The target, an LPS-assembly lipoprotein from Xanthomonadales: MRRAFGATAVVLLLSAVPGVQAREAAPASRRAPTVAIVVSGDAAIAGPARAAIGAVAQQQGFRVIEGRGRLAETDTRPYARKADAVFFVDANPIGTTEVEYYGNLSTLYTAEVSLSAYRPSNGELLWSGPATSVSFSAMNAREKAEEALEPMLADVEQELRRLR

The starting design, an 81-residue minibinder: MKELIDFIAEEVKKNGGKLTQPVLFEAVDKFLKKNPHVRKLMTKKVREKTKKELAEKLGKEFGIDEEKVIEDATIIFNFFF

The two are predicted to dock like this:
Amino acid sequence: MRRAFGATAVVLLLSAVPGVQAREAAPASRRAPTVAIVVSGDAAIAGPARAAIGAVAQQQGFRVIEGRGRLAETDTRPYARKADAVFFVDANPIGTTEVEYYGNLSTLYTAEVSLSAYRPSNGELLWSGPATSVSFSAMNAREKAEEALEPMLADVEQELRRLR
Amino acid sequence: MKELIDFIAEEVKKNGGKLTQPVLFEAVDKFLKKNPHVRKLMTKKVREKTKKELAEKLGKEFGIDEEKVIEDATIIFNFFF
């Protein structure tokens, strides 16, 4: 709730009463705005995804709390008094494909990445993005995670701006 | 990416005009060892264009089903890029 401090600067006449100054408004900002980022699923995707969202939040002046959850679980209770928003990032493994090379087998992994944001004080859904599939190998997981999240980062930035 | 496409086509030619996932994997691997800078050039948009152009070339030169080329290239490109 924004309070207007229409401070009347016409105190120049009565500045001889110091005690009056000591009784004015006590609006208080308590802590820096804070978001929690809770990840679940494939670690090779979840870590870079957390980092990308965290960078956006830090750029906007938010403190970042990191957490770990379970796929499709949106338990906001641990953050009810700690954060102004909780982002849940699920990197749900949905498949693998084997690739043969000179008689060796290598693996292409596929995960479904989803992101949602909640107000932890009351459990309200603030925003949810569409799930996005990403296919990756051991050599490009970070880049693929960043690529999968990139379309959502503008929405993350906008939601964070609304929370300030 | 014309150089990559031409390289793949040459490797398919060496394999009797047949495309298999091992042939495609090996061709991309060899090309990247010689041209490591290409890895950074293969953005999502470039990958989609390259797969389409590769499918057209292999279809014309070897009669390979273009949808098969797209499917194999999608897997192999996602592995490398």

The site on the target spans strands and loops from Thr97 to Leu108 and from Ser135 to Asn140, plus a helix carrying Lys144 and Glu147. The binder's helix 2 lies against target Val99, Tyr101 and Tyr102, its helix 4 faces the target helix, and its helix 5 rests across the strands.

All structures and outcomes here are computed, and none has been tested in the lab. Each variant makes one or more replacements in the best binder so far, called the reference.

## Variant 1: A9V+Q21K+N78S

Binder Ala9 and Gln21 make no steady contact with the target. Asn78, in helix 5, touches target Leu108 and Ser135, hydrogen-bonds to Lys144 and has a backbone hydrogen bond with Asn140. What happens when all three change?

Prediction: The combination is expected to impair binding and is dropped. Lys21 reaches target Val99, while Ser78 keeps Leu108 and Asn140 but loses Ser135 and Lys144. Those losses may be responsible, though this variant cannot separate the replacements.

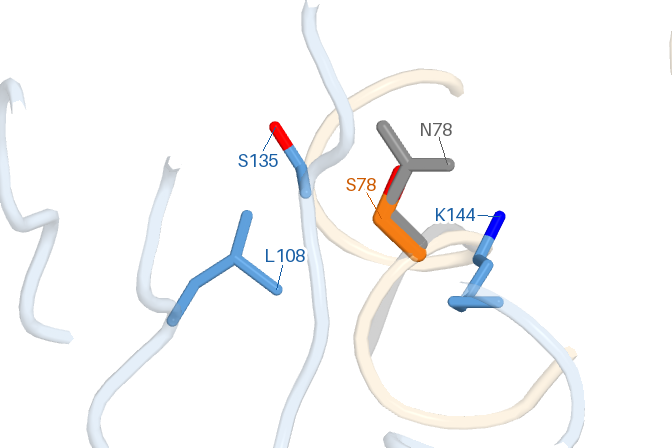
N78S near target Leu108, Ser135 and Lys144, with the old side chain gray, the new one orange and target residues blue. These views use one predicted model apiece and draw its polar contacts as dashes; the text counts only contacts that most of the models share.

## Variant 2: E26Q

Binder Glu26, in helix 2, lies against target Tyr101 and Tyr102 and hydrogen-bonds to the latter. Does its charge matter?

Prediction: Modelled binding stays about the same, so Glu26 remains. Glutamine has a similar reach and makes the same contacts, suggesting that these tyrosines do not need a charged partner.

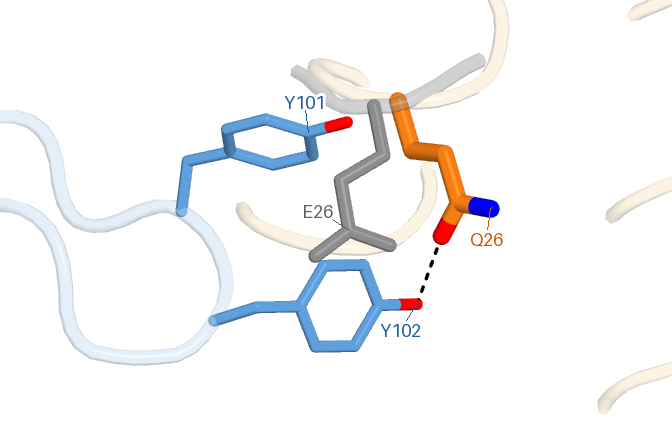
E26Q beside target Tyr101 and Tyr102.

## Variant 3: N78S

Binder Asn78 contacts target Leu108, Ser135, Asn140 and Lys144. What does serine do here on its own?

Prediction: N78S is predicted to impair binding severely, leaving no reliable placement for the binder, and is discarded. Serine is probably too short to reach Lys144. The other replacements in variant 1 apparently softened the loss.

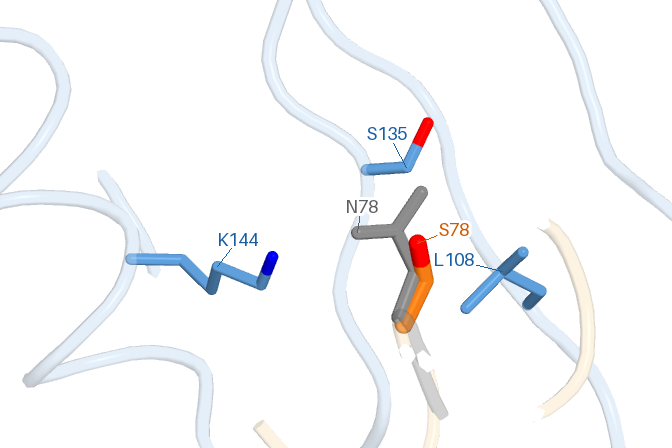
N78S with target Leu108, Ser135 and Lys144.

## Variant 4: D29W

Binder Asp29, in helix 2, sits near target Tyr101 and Tyr102 without steadily touching them. How does a large aromatic ring fare here?

Prediction: Tryptophan is expected to impair binding greatly, and Asp29 stays. No trustworthy arrangement of the complex emerges, so crowding by the ring is only a guess.

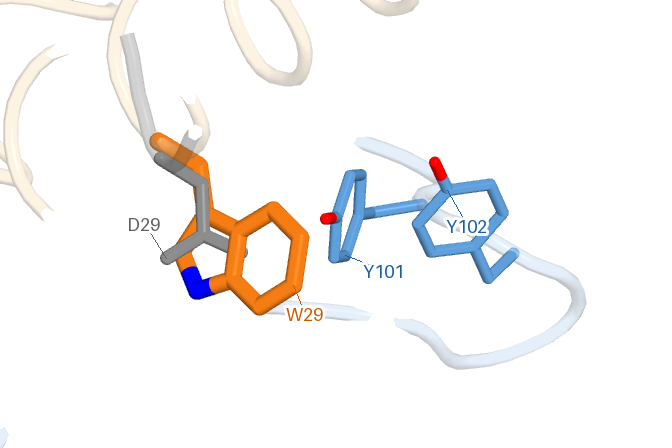
D29W near target Tyr101 and Tyr102.

## Variant 5: F25I+K30L+F81N

In the binder's helix 2, Phe25 rests on target Val99 and Tyr101, while Lys30 has no lasting contact. The terminal Phe81 grazes target Asn140 and Lys144. What follows from replacing them together?

Prediction: Computed binding is sharply impaired, the binder's position becomes uncertain, and the set is rejected. Losing the Phe25 ring could weaken a hydrophobic contact, but any of the three may contribute.

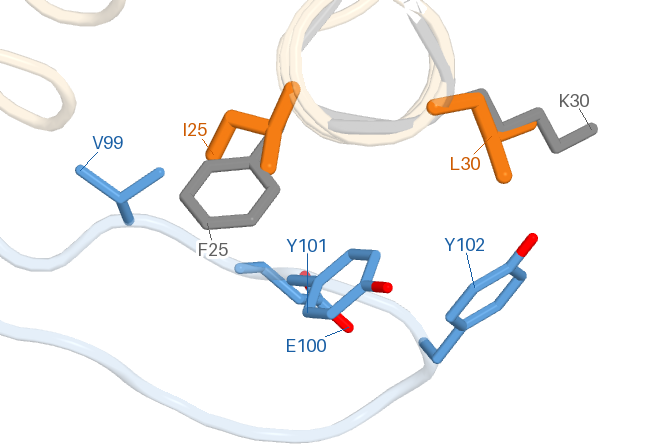
F25I and K30L, laid onto the earlier design's pose, with target Val99, Glu100, Tyr101 and Tyr102.

## Variant 6: R47K

Binder Arg47, in helix 4, forms a salt bridge with target Glu147, close to the like-charged Lys144. Can lysine do the same job?

Prediction: Although it keeps the charge, lysine is predicted to impair binding severely, and Arg47 stays. There is no dependable complex to inspect, but arginine's longer reach and broad hydrogen-bonding group may be needed to engage Glu147.

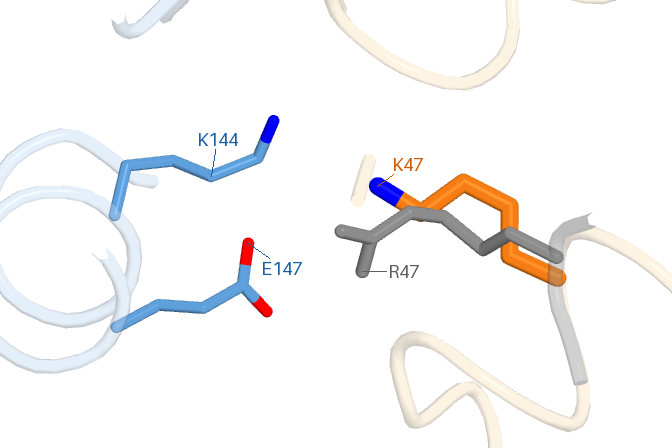
R47K beside target Lys144 and Glu147.

## Variant 7: T43R

Binder Thr43 sits in the loop before helix 4, with no steady partner on the target. What does a long, positive side chain do here?

Prediction: T43R is predicted to improve binding and joins the reference. Arg43 forms a salt bridge with target Glu147, and binder Phe80 gains contact with Met139. Arginine probably reaches an acidic surface that threonine could not.

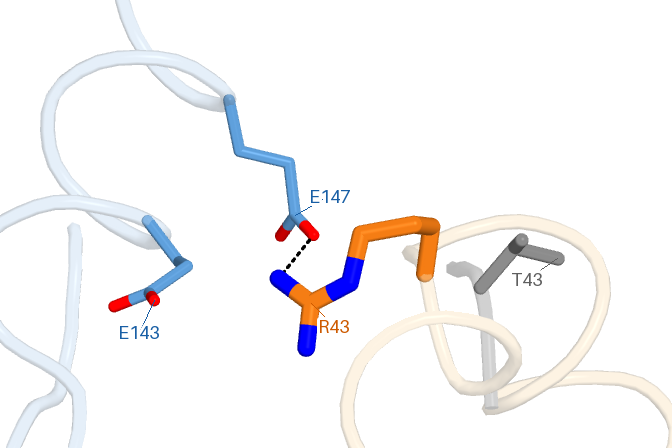
T43R near target Glu143 and Glu147.

## Variant 8: F79Y

Binder Phe79, in helix 5, nestles against target Ser106, Ser137 and Met139, with backbone hydrogen bonds to Ser137 and Asn140. What does adding a hydroxyl change?

Prediction: Little changes in modelled binding, and Phe79 stays. Tyrosine keeps those contacts, touches target Thr107 and hydrogen-bonds to Ser106. The new bond may only repay the cost of taking the hydroxyl out of water.

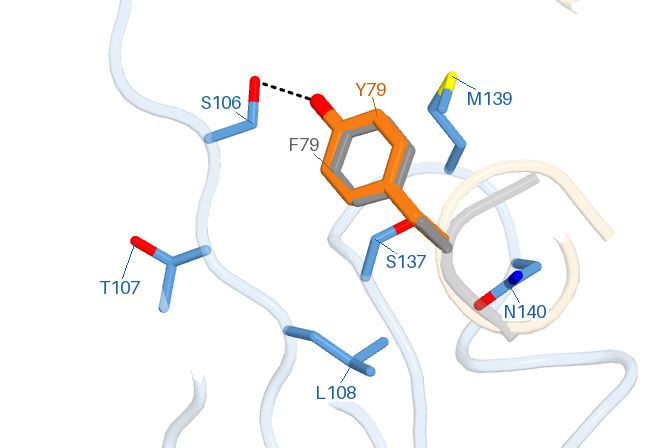
F79Y among target Ser106, Thr107, Leu108, Ser137, Met139 and Asn140.

## Variant 9: R39F

Binder Arg39, in helix 3, hydrogen-bonds to the backbone of target Met139. What if a nonpolar ring takes its place?

Prediction: The ring is expected to improve binding, and R39F is carried forward. Phe39 gives up the hydrogen bond and lies against target Asn140 and Glu143. Covering that surface may be worth more than a bond from a flexible arginine.

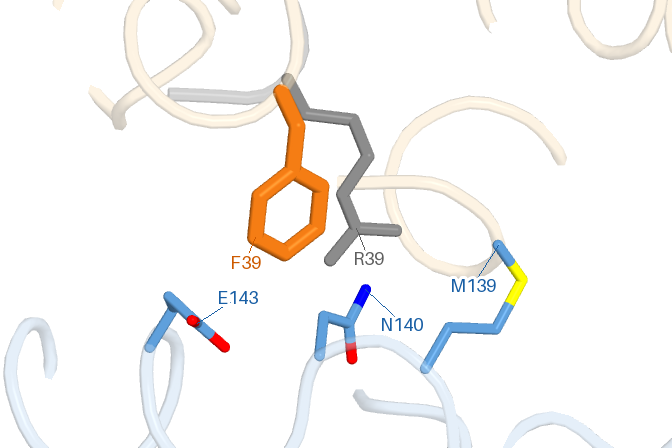
R39F with target Met139, Asn140 and Glu143.

## Variant 10: F25I+F79Y+F81W

Binder Phe25 touches target Val99 and Tyr101, Phe79 sits among Ser106, Thr107, Ser137 and Met139, and Phe81 brushes Asn140 and Lys144. How does the interface respond when all three change?

Prediction: Together they are predicted to impair binding greatly and are not kept. Ile25 loses target Val99, Tyr79 gains Val99, Tyr101 and a hydrogen bond to Ser106, and Trp81 makes a backbone hydrogen bond with Lys144. Elsewhere, binder Phe39 loses its contacts and Glu26 its hydrogen bond. Since F79Y alone was neutral, suspicion falls on the other replacements or the combination.

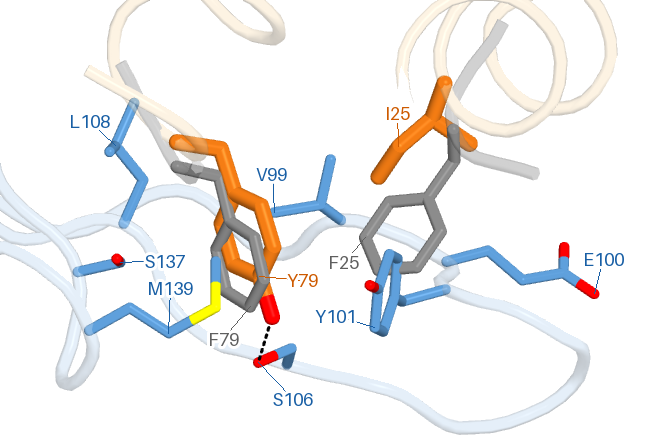
F79Y and F25I with target Val99, Tyr101, Ser106, Met139 and their neighbors.

## Variant 11: M42Y

Binder Met42, in the loop beside Arg43, only skims target Glu147. How does tyrosine suit this spot?

Prediction: Modelled binding is strongly impaired, so Met42 remains. Tyr42 finds no steady partner, Arg43 shifts its salt bridge from target Glu147 to Glu150, and Phe39 loses Asn140. The rigid ring may disturb how the loop positions its neighbors.

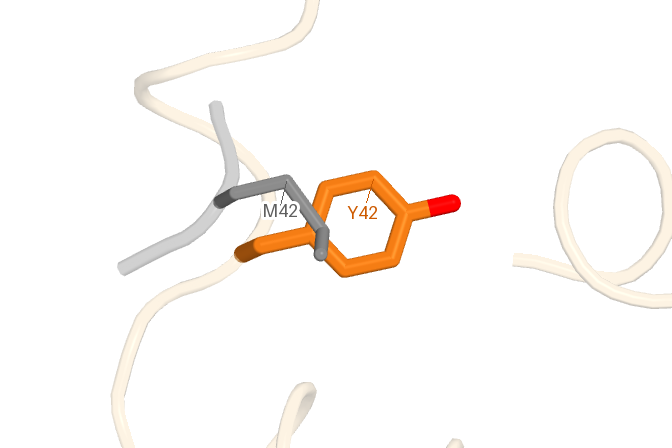
M42Y, with no target residue close enough to be drawn.

## Variant 12: E26W

Binder Glu26 touches target Tyr101 and hydrogen-bonds to Tyr102. Do these tyrosines favor an aromatic neighbor?

Prediction: E26W is predicted to impair binding and is set aside. Trp26 touches only Tyr102, without the hydrogen bond, and binder Asn78 loses a backbone bond to target Lys144. Since glutamine was tolerated, a slimmer polar side chain seems to fit better.

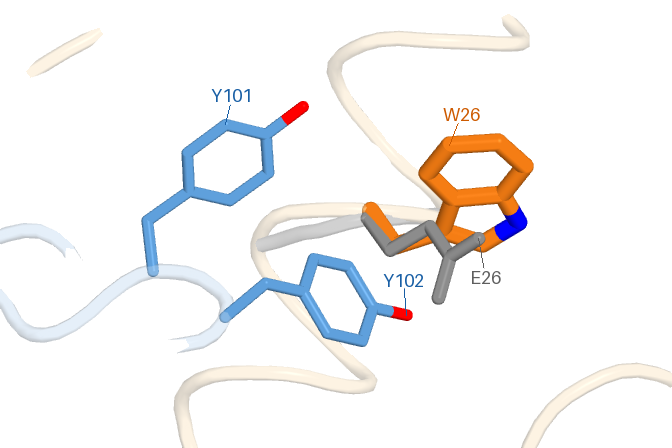
E26W beside target Tyr101 and Tyr102.

## Variant 13: N78D

Binder Asn78 rests on target Leu108 and Ser135 and hydrogen-bonds to Lys144. What happens with a similar shape and a negative charge?

Prediction: Aspartate is expected to improve binding, making this the new reference. Asp78 keeps the packing and the backbone bonds to Asn140 and Lys144, and now forms a salt bridge with that lysine. Unlike serine, it appears to preserve the fit while adding charge attraction.

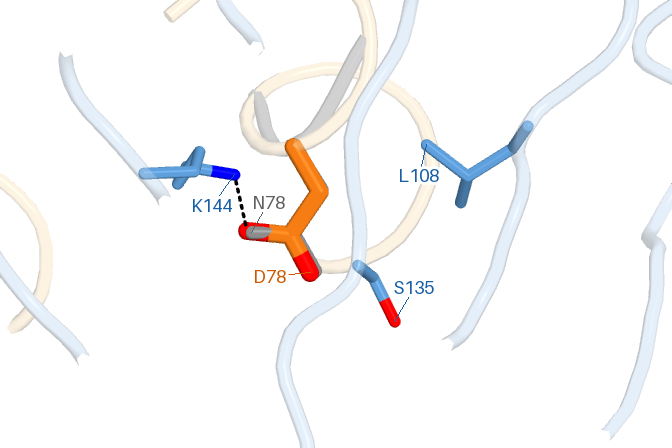
N78D with target Leu108, Ser135 and Lys144.

## Variant 14: E67K

Binder Glu67 lies in helix 5, away from the target. Does reversing its charge matter?

Prediction: Computed binding is essentially unchanged, and Glu67 stays. Binder Glu26 picks up contact with target Tyr101, but Lys67 has no steady partner and is probably too distant to matter.

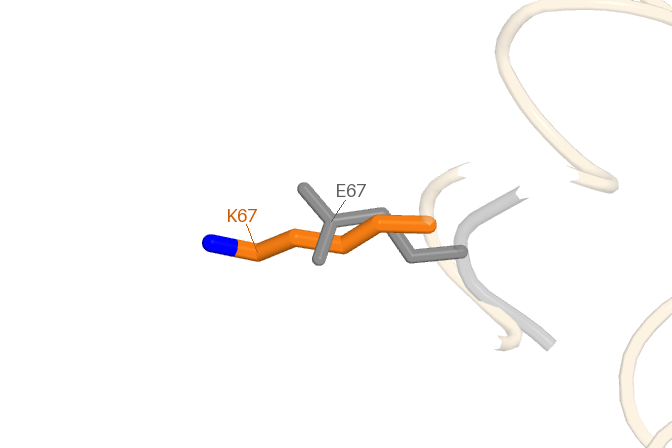
E67K, with no target residue near enough to show.

## Variant 15: F25Y

Binder Phe25 lies on target Val99 and Tyr101. What if its ring gains a hydroxyl?

Prediction: F25Y is predicted to leave binding about the same and is not adopted. Tyr25 keeps both contacts, and binder Pro22 now touches target Tyr102. The hydroxyl finds no hydrogen bond on the target, which may explain the tie.

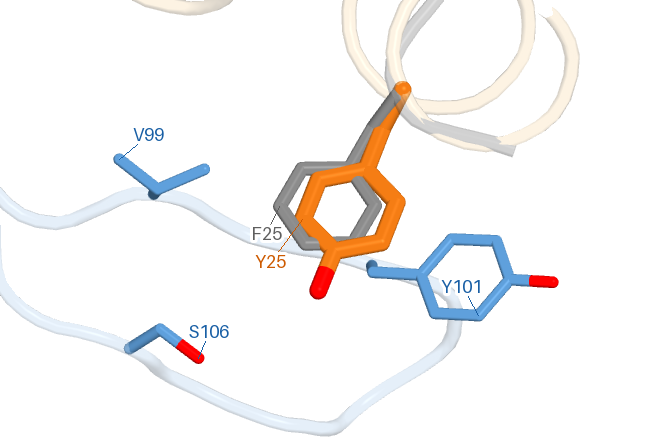
F25Y near target Val99, Tyr101 and Ser106.

## Variant 16: F79Y

Binder Phe79 contacts target Ser106, Thr107, Ser137, Met139 and Asn140. How does tyrosine fare now that the reference includes Phe39 and Asp78?

Prediction: Again, modelled binding holds level, and the reference stands. The hydrogen bond to Ser106 reappears alongside the existing contacts, apparently with little net benefit.

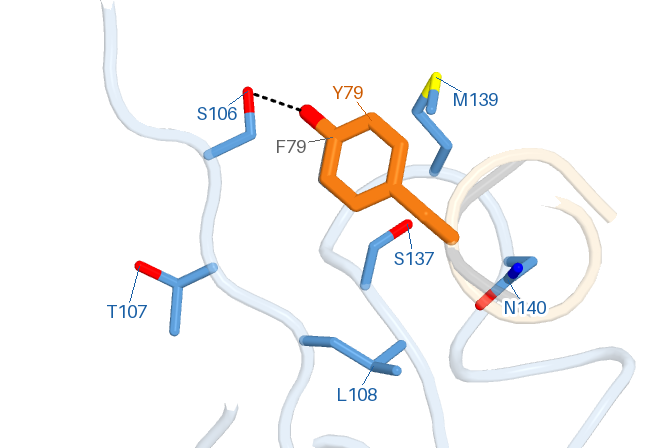
F79Y surrounded by target Ser106, Thr107, Leu108, Ser137, Met139 and Asn140.

## Variant 17: F25T+E66K+F79Y

Binder Phe25 covers target Val99 and Tyr101, Glu66 in helix 5 has no steady contact, and Phe79 sits by Ser106, Thr107, Ser137 and Met139. What do these replacements do together?

Prediction: The combination is predicted to improve binding and becomes the reference. Thr25 keeps target Tyr101, while Tyr79 takes over Val99 and hydrogen-bonds to Ser106. Binder Gln21 gains a hydrogen bond to the Glu100 backbone and Asp29 gains one to Tyr101, although Glu26 loses its bond to Tyr102 and Arg43 its contact with Glu143.

A small residue at 25 may let helix 2 settle differently. No single replacement can take the credit, however, and variant 10 fared poorly with Ile25 and Tyr79.

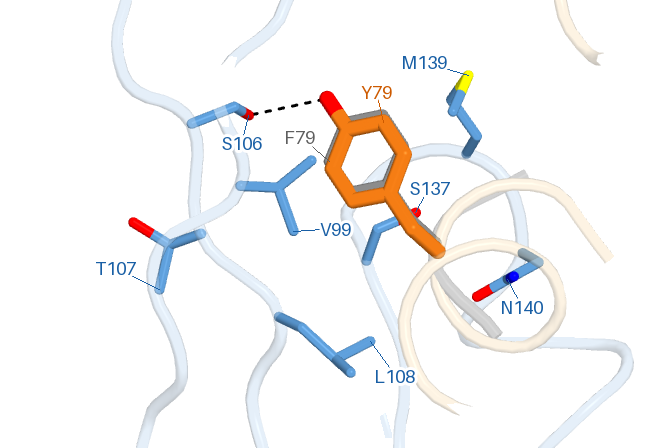
F79Y with target Val99, Ser106, Thr107, Leu108, Ser137, Met139 and Asn140.

## The best design

Variant 17 is the best overall, carrying F25T+R39F+T43R+E66K+N78D+F79Y. These replacements are predicted to improve binding greatly over the start, and the interface is modelled with confidence.

Its sequence: MKELIDFIAEEVKKNGGKLTQPVLTEAVDKFLKKNPHVFKLMRKKVREKTKKELAEKLGKEFGIDKEKVIEDATIIFDYFF

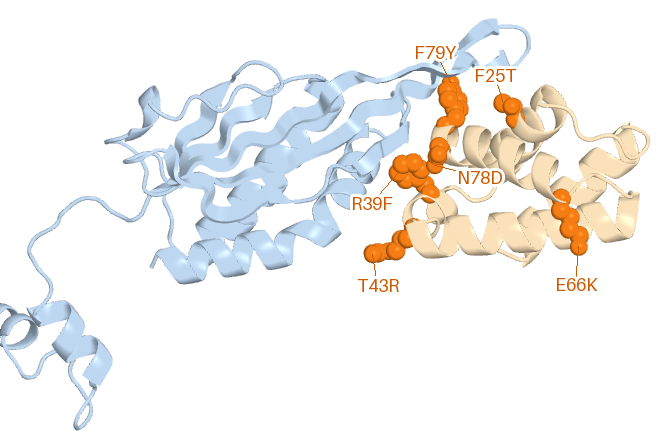
The whole final complex, with the target pale blue, the binder pale orange and side chains that differ from the start as orange spheres.

## What this target wants

At the target helix, the predictions favor complementary charges: binder Asp78 for target Lys144, and binder Arg47 for target Glu147. Arg43 also helped when introduced, though its salt bridge is not among the final contacts. Nearby, phenylalanine at binder position 39 is favored against target Asn140 and Glu143.

Across the strands, the predictions favor nonpolar contact from helix 5. Binder Ile75 meets target Thr97, Phe80 meets Tyr101 and Met139, and either phenylalanine or tyrosine at 79 fits between Ser106 and Met139. Facing target Tyr101 and Tyr102, they favor polar side chains such as glutamate or glutamine at 26 and aspartate at 29. Position 25 accepts phenylalanine or tyrosine, while threonine was tried only alongside E66K and F79Y.

The predictions argue against serine at 78, lysine at 47, tryptophan at 26 or 29, and tyrosine at 42. Both combinations that paired F25I with a replacement of Phe81 also fared poorly, though neither change was tested alone.